# Designing a nanobody against a Paenibacillus DUF3024 domain-containing protein

Target, the DUF3024 domain-containing protein: MDDFTKKRIQKIMNNYTENALPEHIKSQIKVGYKIRGNNVTLFQERQAFRSDQWVQLPIAQFRLAENVWKVYWQDSKNKWHFVDDIEPSENFEAQLEIVNNGHNGVFMLY

Starting nanobody (numbered sequentially, not by an antibody scheme): DVQLQASGGGSVQAGGSLRLSCVASQNISDINKLGWYRQVPGSQRERVALIYNELNYYAGSVEGRFTISRDNAKNSIYLQMNNLKPEDSAVYYCRADLYGIYWGQGTQVTVSS

Backbone model:
């Protein structure tokens, strides 16, 4: 994606990940993101039960193609699948809001 | 493609225990993400327990009381629920993430005070 779009997405995601979780959850779980090419990947980060190991659990991936954002979920073999009942959209914030609201259990922030 | 059969729900008094079972229609030994979820009417499903890459994760409200486990030989995942509270009353669903998201049909847990 071009530099203007990347900087815009970074502003949105910085604000989102800083404010996404309720205060009582933030001590145990963090939310972060990565941008690679045209892909924006949202993660939760937390420790496993009885472990000091911090783990990144993918939540969703937003892929930009042909000027629209498609939303993907990751299976247990690390393959990404398009969520076919989420309409592609030019509006990144709309796609992020769908993920934030869980989409009937498909996405879990915490 | 994958069918999940949940069982083990029921009614118990507060402080009681239940063990939920979920049997998959196919081999689950290579599945690295398996979970139990619960839902009360009018609310979104919440994840209560997860196995991910052989590590276990729990919601704060159930940590120390619930234990998720799997038995690959029986194609099954379990949720042991101890010291049950009225707020644990919900329909409990197992979930497997394969080439699609597969849910069990749910099993009702009702905890009376």
């Amino acid at each position: 994606m071009d530099d203007f779009t990347k900087k815009r997405i970074q502003k949105i995601m910085n604000n989102y990940t800083e404010n996404a979780l309720p205060e009582h959850i933030k001590s145990q779980i963090k939310v972060g993101y990565k941008i690679r090419g045209n892909n924006v990947t949202l993660f939760q980060e937390r420790q496993a039960f009885r472990s000091d190991q911090w783990v990144q659990l993918p939540i969703a991936q937003f892929r930009l193609a042909e000027n629209v954002w498609k939303v993907y979920w990751q299976d247990s073999k690390n393959k990404w699948h398009f969520v076919d009942d989420i309409e592609p959209s030019e509006n990144f914030e709309a796609q992020l809001e769908i993920v934030n609201n869980g989409h009937n259990g498909v996405f879990m922030l915490y | 493609d994958v069918q999940l059969q949940a069982s083990g729900g029921g009614s118990v008094q507060a402080g009681g225990s239940l063990r939920l079972s979920c049997v998959a229609s196919q081999n689950i030994s290579d599945i690295n993400k398996l979970g139990w979820y619960r839902q009360v009417p009018g609310s979104q499903r919440e994840r209560v327990a997860l196995i991910y890459n052989e590590l276990n994760y729990y919601a704060g409200s159930v940590e120390g009381r619930f234990t998720i486990s799997r038995d690959n030989a029986k194609n099954s995942i379990y949720l042991q629920m101890n010291n049950l509270k009225p707020e644990d009353s919900a329909v409990y669903y197992c979930r497997a993430d394969l080439y699609g998201i597969y849910w069990g049909q749910g099993t009702q847990v009702t905890v009376s005070s």

All structures and binding outcomes here were predicted by computation, not measured.

## Design 1

The binder's CDR2 received Asn56→Leu and Tyr57→Ile. Asn56 had hydrogen-bonded backbone to backbone with target Phe49, while Tyr57 lay against target Arg46, Gln47 and Ala48. The pair appeared to improve predicted binding and became the reference, the best design so far. Leu56 kept the backbone bond, Ile57 met target Arg46 and Leu57, and binder Lys33 gained a bond to target Gln74. The new hydrophobic contact may have helped.

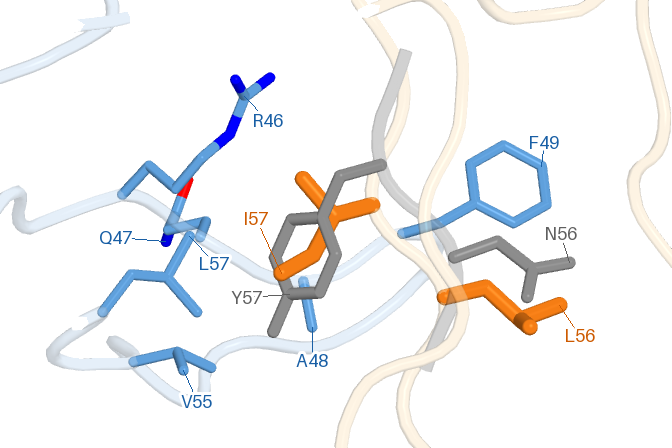
Tyr57→Ile and Asn56→Leu beside target Arg46, Phe49 and Leu57, with old side chains gray, new ones orange and target residues blue. Here and below, any dashes link polar atoms that lie close in one sampled model; a bond that most other predictions lack is treated as absent in the text.

## Design 2

Asp97→Ile and Leu98→Tyr altered CDR3, where Asp97's backbone had bonded to target Ser76 and Leu98 grazed target Trp73, Asp75 and Ser76. The modeled variant behaved as a severely compromised binder. It could not be placed reliably, perhaps because bulkier side chains crowded the loop.

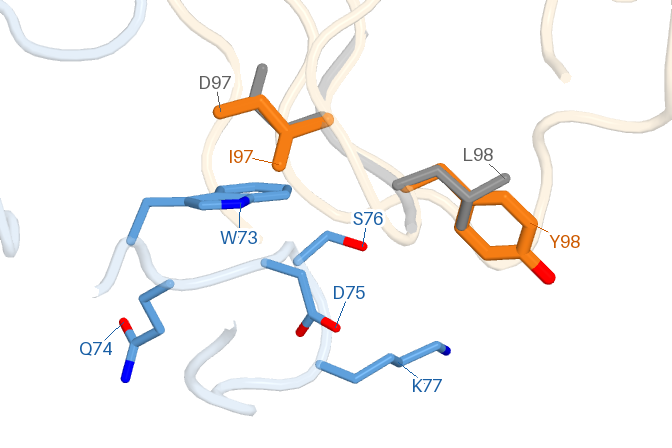
Asp97→Ile and Leu98→Tyr, overlaid on the reference pose near target Trp73 and Ser76.

## Design 3

Asp30→Arg changed a CDR1 residue skimming target Ser76 and Lys77, and Ile101→Glu one resting on target Trp73 and Val106. Given these substitutions, the variant was expected to fall far short of the reference. No dependable complex emerged. Arginine near lysine, or a carboxylate on a hydrophobic patch, could each have been costly.

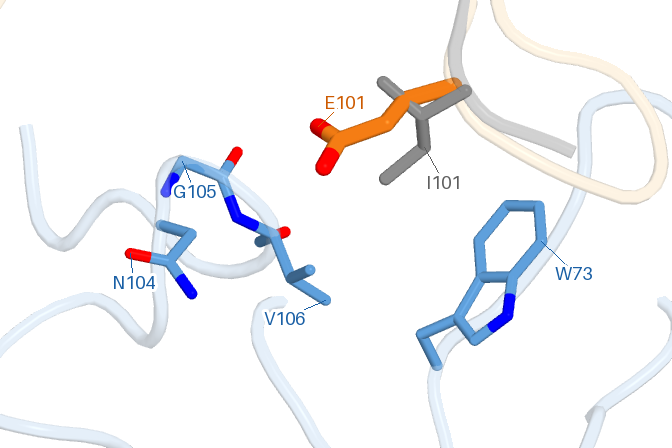
Ile101→Glu, overlaid on the reference pose near target Trp73 and Val106.

## Design 4

Tyr52→Ile replaced a ring lying on target Val55 and Leu57, and Leu56→Trp changed the backbone partner of target Phe49. With both applied, predicted binding was reduced. Trp56 kept the backbone bond, but Ile52 reached only target Leu57, and binder Asn32 and Lys33 lost hydrogen bonds. The smaller side chain at 52 may have supported the interface less well.

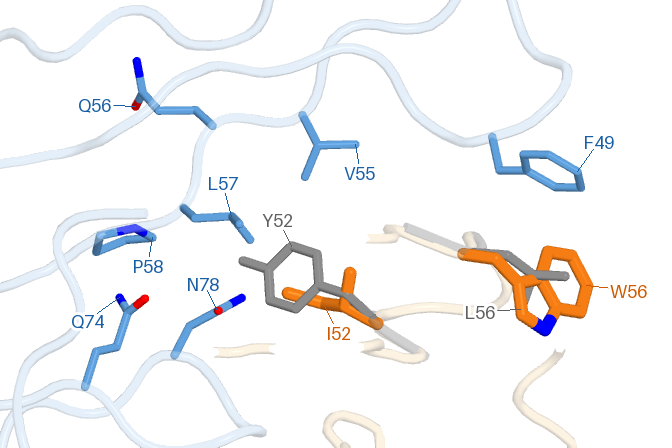
Tyr52→Ile and Leu56→Trp near target Phe49, Val55 and Leu57.

## Design 5

Arg95→Gln and Asp97→Glu changed CDR3 residues bonded to the target's Gly105 backbone and Ser76, respectively. Binding was expected to decrease sharply relative to the reference. The placement became uncertain. Glutamine may have been too short to replace arginine, or glutamate too long despite preserving the charge.

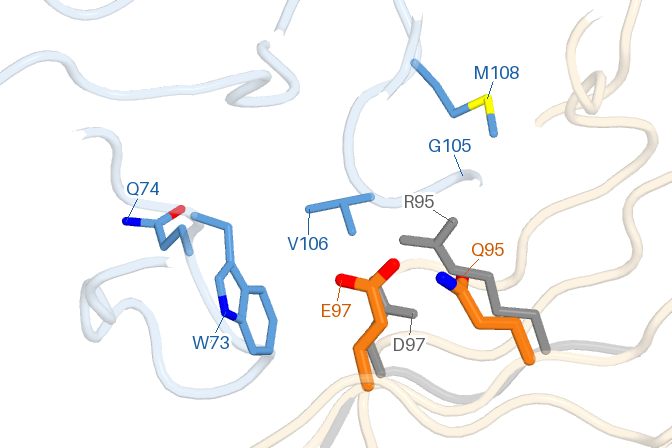
Asp97→Glu and Arg95→Gln near target Trp73 and Gly105.

## Design 6

Lys33→Gln and Arg95→Phe removed positive side chains that had bonded to the target backbone at Gln74 and Gly105; Lys33 also touched target Ser76. The pair appeared to impair predicted binding greatly. No trustworthy arrangement was found, plausibly because backbone carbonyls here suit long, charged hydrogen-bond donors.

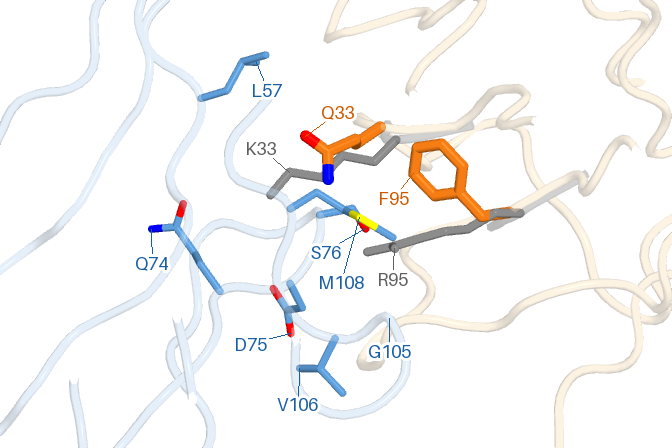
Lys33→Gln and Arg95→Phe near target Gln74 and Gly105.

## Design 7

Lys33→Arg and Leu56→Ile changed the residues bonded to the backbones of target Gln74 and Phe49. The variant behaved as a weaker binder in the prediction. Yet both bonds survived, Arg33 bonded further with Gln74, and Ile56 leaned on Phe49. These contacts did not explain the decline.

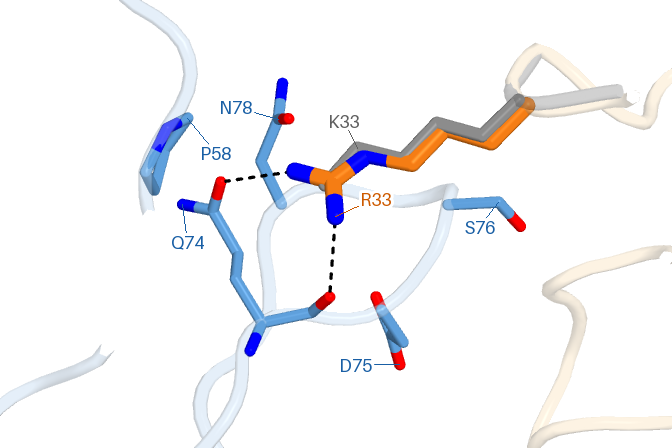
Lys33→Arg near target Gln74, Asp75 and Ser76.

## Design 8

Asp30→Glu, Lys33→Arg and Tyr52→Trp enlarged residues near target Lys77, Gln74 and the Val55/Leu57 patch, respectively. The variant was expected to trail the reference in binding. Glu30's backbone bonded to target Lys77, Arg33 reached the backbones of target Gln74 and Asp75, and Trp52 added target Gln56. More contact evidently did not ensure a better fit.

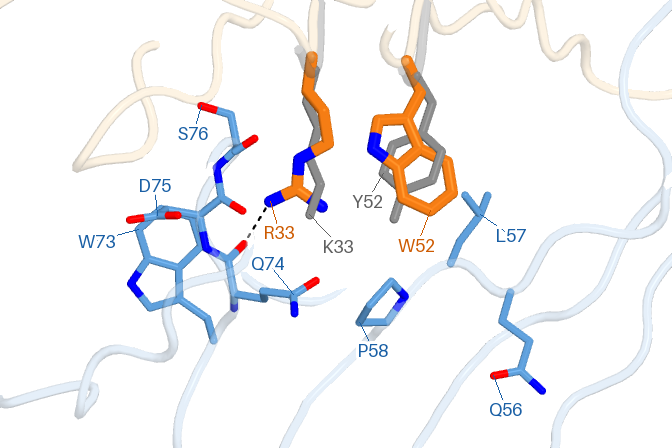
Tyr52→Trp and Lys33→Arg near target Gln56, Leu57 and Gln74.

## Design 9

Ile57→Phe replaced a residue touching target Arg46 and Leu57, and Asp97→Gln changed the partner of target Ser76. With these applied, predicted binding was greatly reduced. The binder had no reliable position. A third failure involving Asp97 cast suspicion on its replacement, although that was never tested alone.

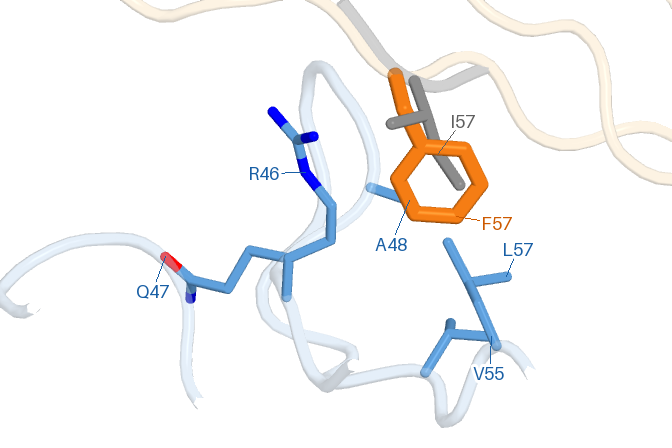
Ile57→Phe near target Arg46, Ala48 and Leu57.

## Design 10

Leu55→Thr and Ile57→Gln made CDR2 more polar. Leu55 had touched target Ala48, Gln53 and Val55, and Ile57 target Arg46 and Leu57. Binding was expected to decrease relative to the reference. Thr55 moved to target Arg46 and Leu57, Gln57 bonded to target Gln44, and the backbone bond to target Phe49 vanished. New polar contacts apparently could not compensate for the displaced loop.

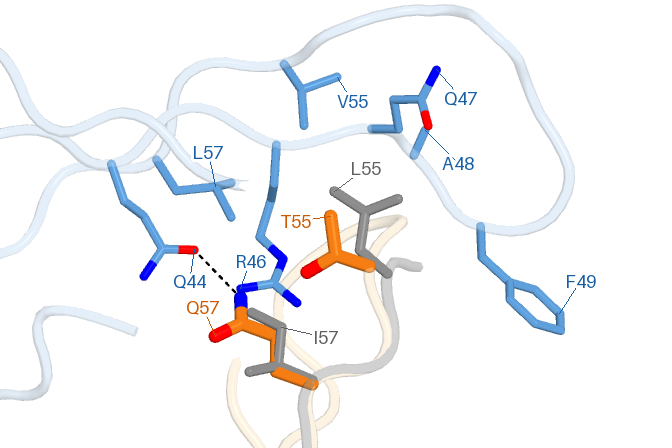
Leu55→Thr and Ile57→Gln near target Gln44, Arg46 and Leu57, with the old binder overlaid on the new pose.

## Design 11

Tyr52→Met replaced the ring on target Val55 and Leu57, while Leu98→Val shortened a residue brushing target Trp73, Asp75 and Ser76. The pair appeared to impair predicted binding. Val98 remained peripheral, and Met52 kept only target Leu57, suggesting that a flexible chain covered this patch less well.

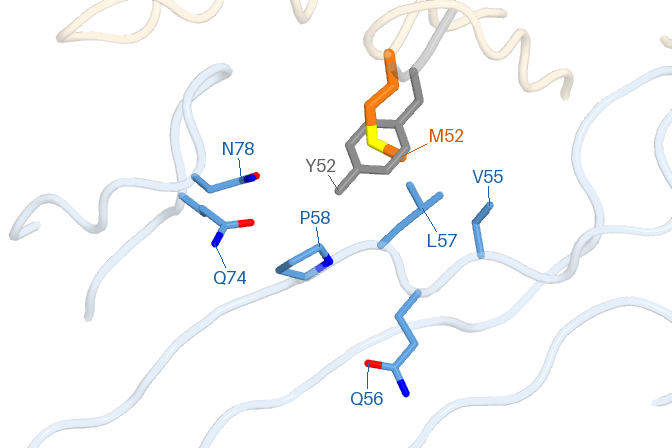
Tyr52→Met near target Val55 and Leu57.

## Design 12

Ile57→Val trimmed the contact with target Arg46 and Leu57. Tyr58→Arg changed a residue whose backbone bonded to target Arg46 and which rested on target Phe49. The modeled variant behaved as a much poorer binder. Its placement was unresolved, possibly through reduced packing combined with added positive charge near Arg46.

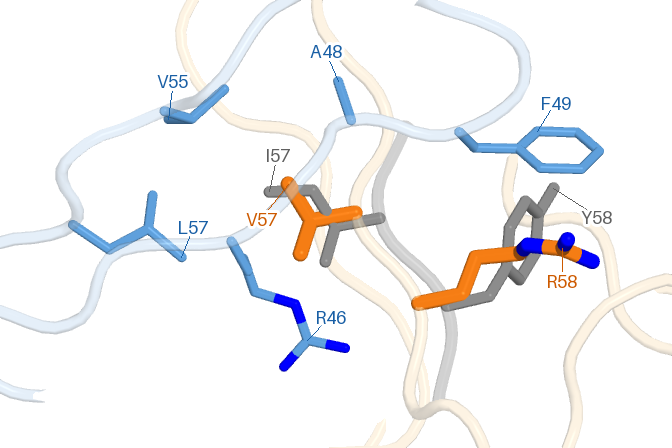
Ile57→Val and Tyr58→Arg near target Arg46, Phe49 and Leu57.

## Design 13

Leu55→Tyr, Tyr58→Arg and Ala59→Phe came together. Leu55 had touched target Ala48, Gln53 and Val55, Tyr58 target Arg46 and Phe49, and Ala59 nothing consistently. The variant was expected to fall short of the reference. Tyr55 bonded to target Gln53, Phe59 met target Arg46, and Arg58 kept tyrosine's contacts, so arginine there did not always prevent docking. Lost contacts from binder Lys33 and Glu63 may have outweighed the gains.

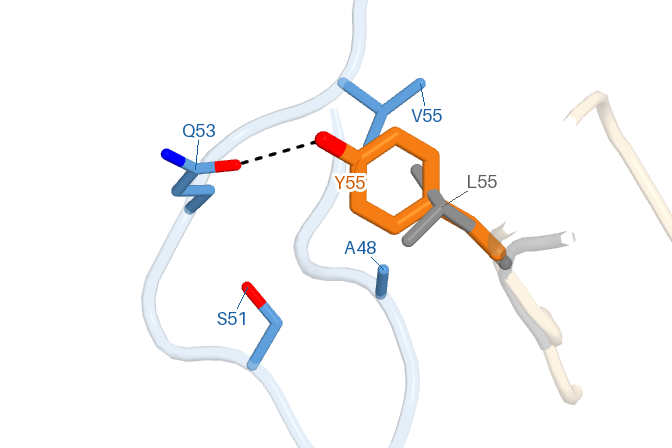
Leu55→Tyr near target Ala48, Gln53 and Val55.

## Design 14

Tyr52→Met and Ile57→Met replaced residues that both touched target Leu57, along with target Val55 and Arg46, respectively. With both applied, modeled binding was reduced. Met57 preserved its contacts, but Met52 again missed target Val55, consistent with tyrosine fitting better.

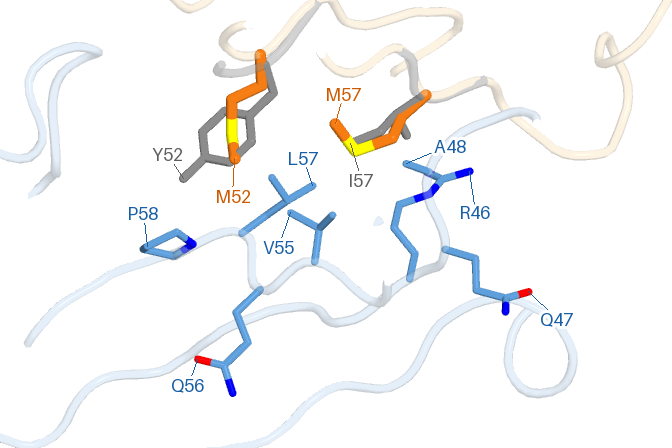
Ile57→Met and Tyr52→Met near target Arg46, Val55 and Leu57.

## Design 15

Lys33→Arg, at the contact with target Gln74 and Ser76, accompanied Tyr99→Asp, at a CDR3 residue grazing target Trp73 and His81. Binding was expected to increase, and this became the reference. Arg33 bonded further with target Gln74 and lay along Gln74, Asp75 and Ser76, while Asp99 stayed peripheral. Because Arg33 had also appeared in two poorer designs, any benefit probably depended on its partners.

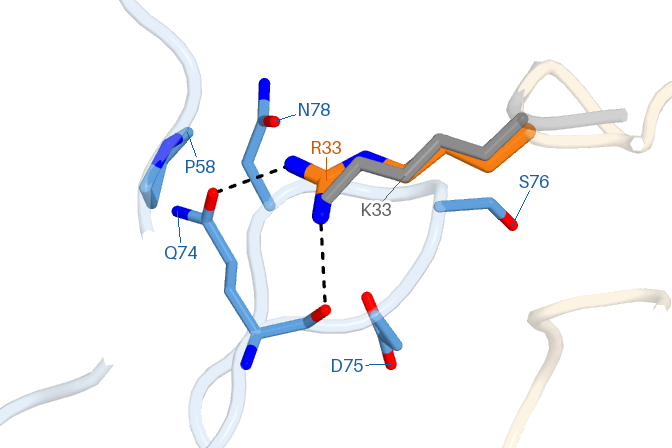
Lys33→Arg beside target Gln74, Asp75 and Ser76.

## Design 16

Leu56→Asn restored the original partner of target Phe49, Ile57→Phe enlarged the residue on target Arg46 and Leu57, and Gly100→Ser changed one skimming target Trp73. The trio appeared to improve predicted binding and became the reference. Asn56 kept the backbone bond, Ser100 remained marginal, and Phe57 spread across target Arg46, Gln47, Ala48, Val55 and Leu57. That broad packing plausibly helped, further implicating Asp97→Gln in design 9.

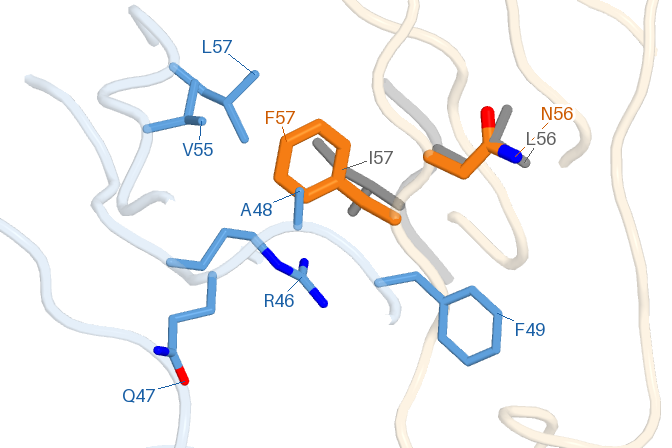
Ile57→Phe and Leu56→Asn near target Arg46, Ala48, Phe49 and Val55.

## Design 17

Tyr52→Gly removed the side chain on target Val55 and Leu57, and Ser100→Pro stiffened CDR3 beside target Trp73. The variant behaved as a far weaker binder in the prediction. Neither new residue made steady contact, and binder Asp97 left target Trp73. Uncovering the hydrophobic patch probably hurt, and proline may have distorted the loop.

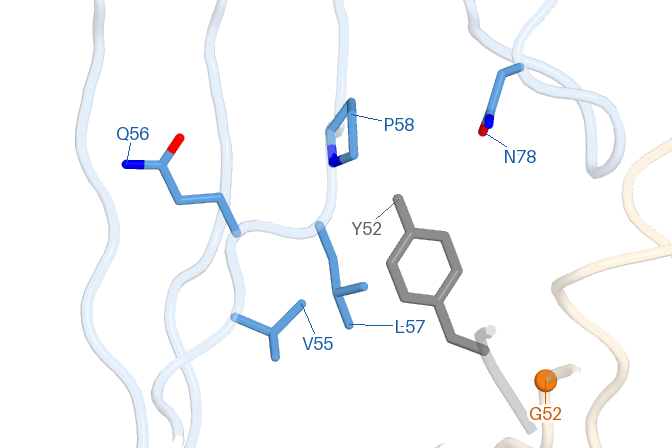
Tyr52→Gly near target Val55 and Leu57.

## Design 18

Ile31→Leu and Leu34→Ile altered CDR1, where Ile31 had touched target Ser76 and Leu34 had no steady target contact. The variant was expected to surpass the reference and replaced it. Leu31 extended to target Lys77, Ile34 still made no lasting contact, and binder Asp97 gained target Asp75. A closer fit against this target loop may have offset contacts lost elsewhere.

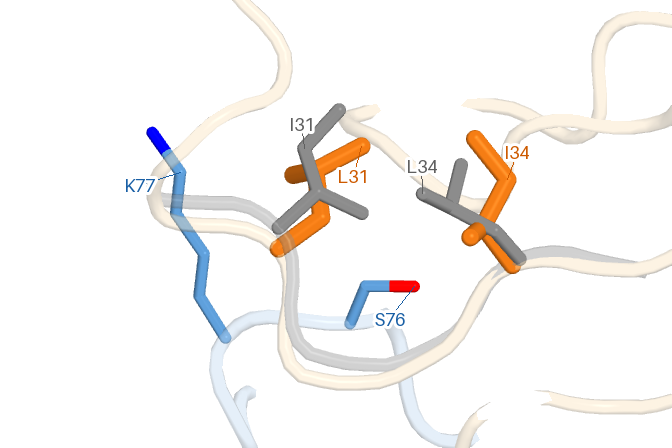
Ile31→Leu and Leu34→Ile near target Ser76 and Lys77.

## What the predictions favored

Design 18 was the best overall, predicted to bind far better than the start. It carried Ile31→Leu, Lys33→Arg, Leu34→Ile, Tyr57→Phe, Tyr99→Asp and Gly100→Ser.

Final nanobody: DVQLQASGGGSVQAGGSLRLSCVASQNISDLNRIGWYRQVPGSQRERVALIYNELNFYAGSVEGRFTISRDNAKNSIYLQMNNLKPEDSAVYYCRADLDSIYWGQGTQVTVSS

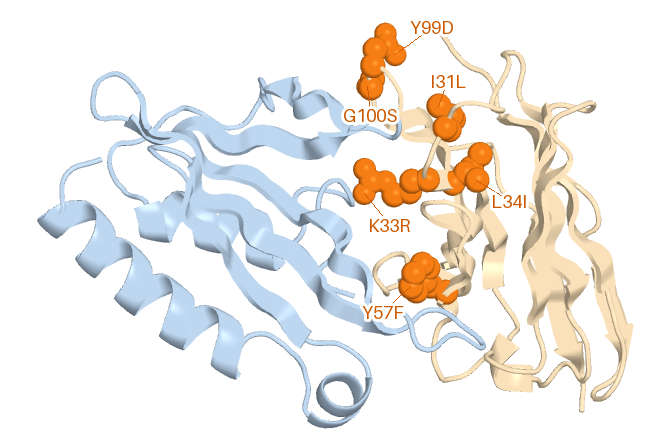
The final complex, with the target pale blue, the binder pale orange and side chains differing from the start as orange spheres.

Substitutions always came in groups, so individual preferences remained inferences. Against target Arg46 to Leu57, the predictions favored hydrophobic packing from binder Tyr52, Leu55, Phe57 and Tyr58. Position 56 bonded through its backbone, which several side chains allowed.

Around target Gln74 to Lys77, they favored a long positive donor at binder position 33, leucine at 31, and Asp30 pairing with target Lys77. In CDR3, they favored keeping the short acidic Asp97 by target Ser76, Arg95 donating to target Gly105, and hydrophobic Ile101 on target Trp73 and Val106.

The changes to avoid were replacing Arg95, Asp97 or Tyr52, and putting polar or charged groups on the hydrophobic contacts. Extra hydrogen bonds alone did not reliably improve predicted binding.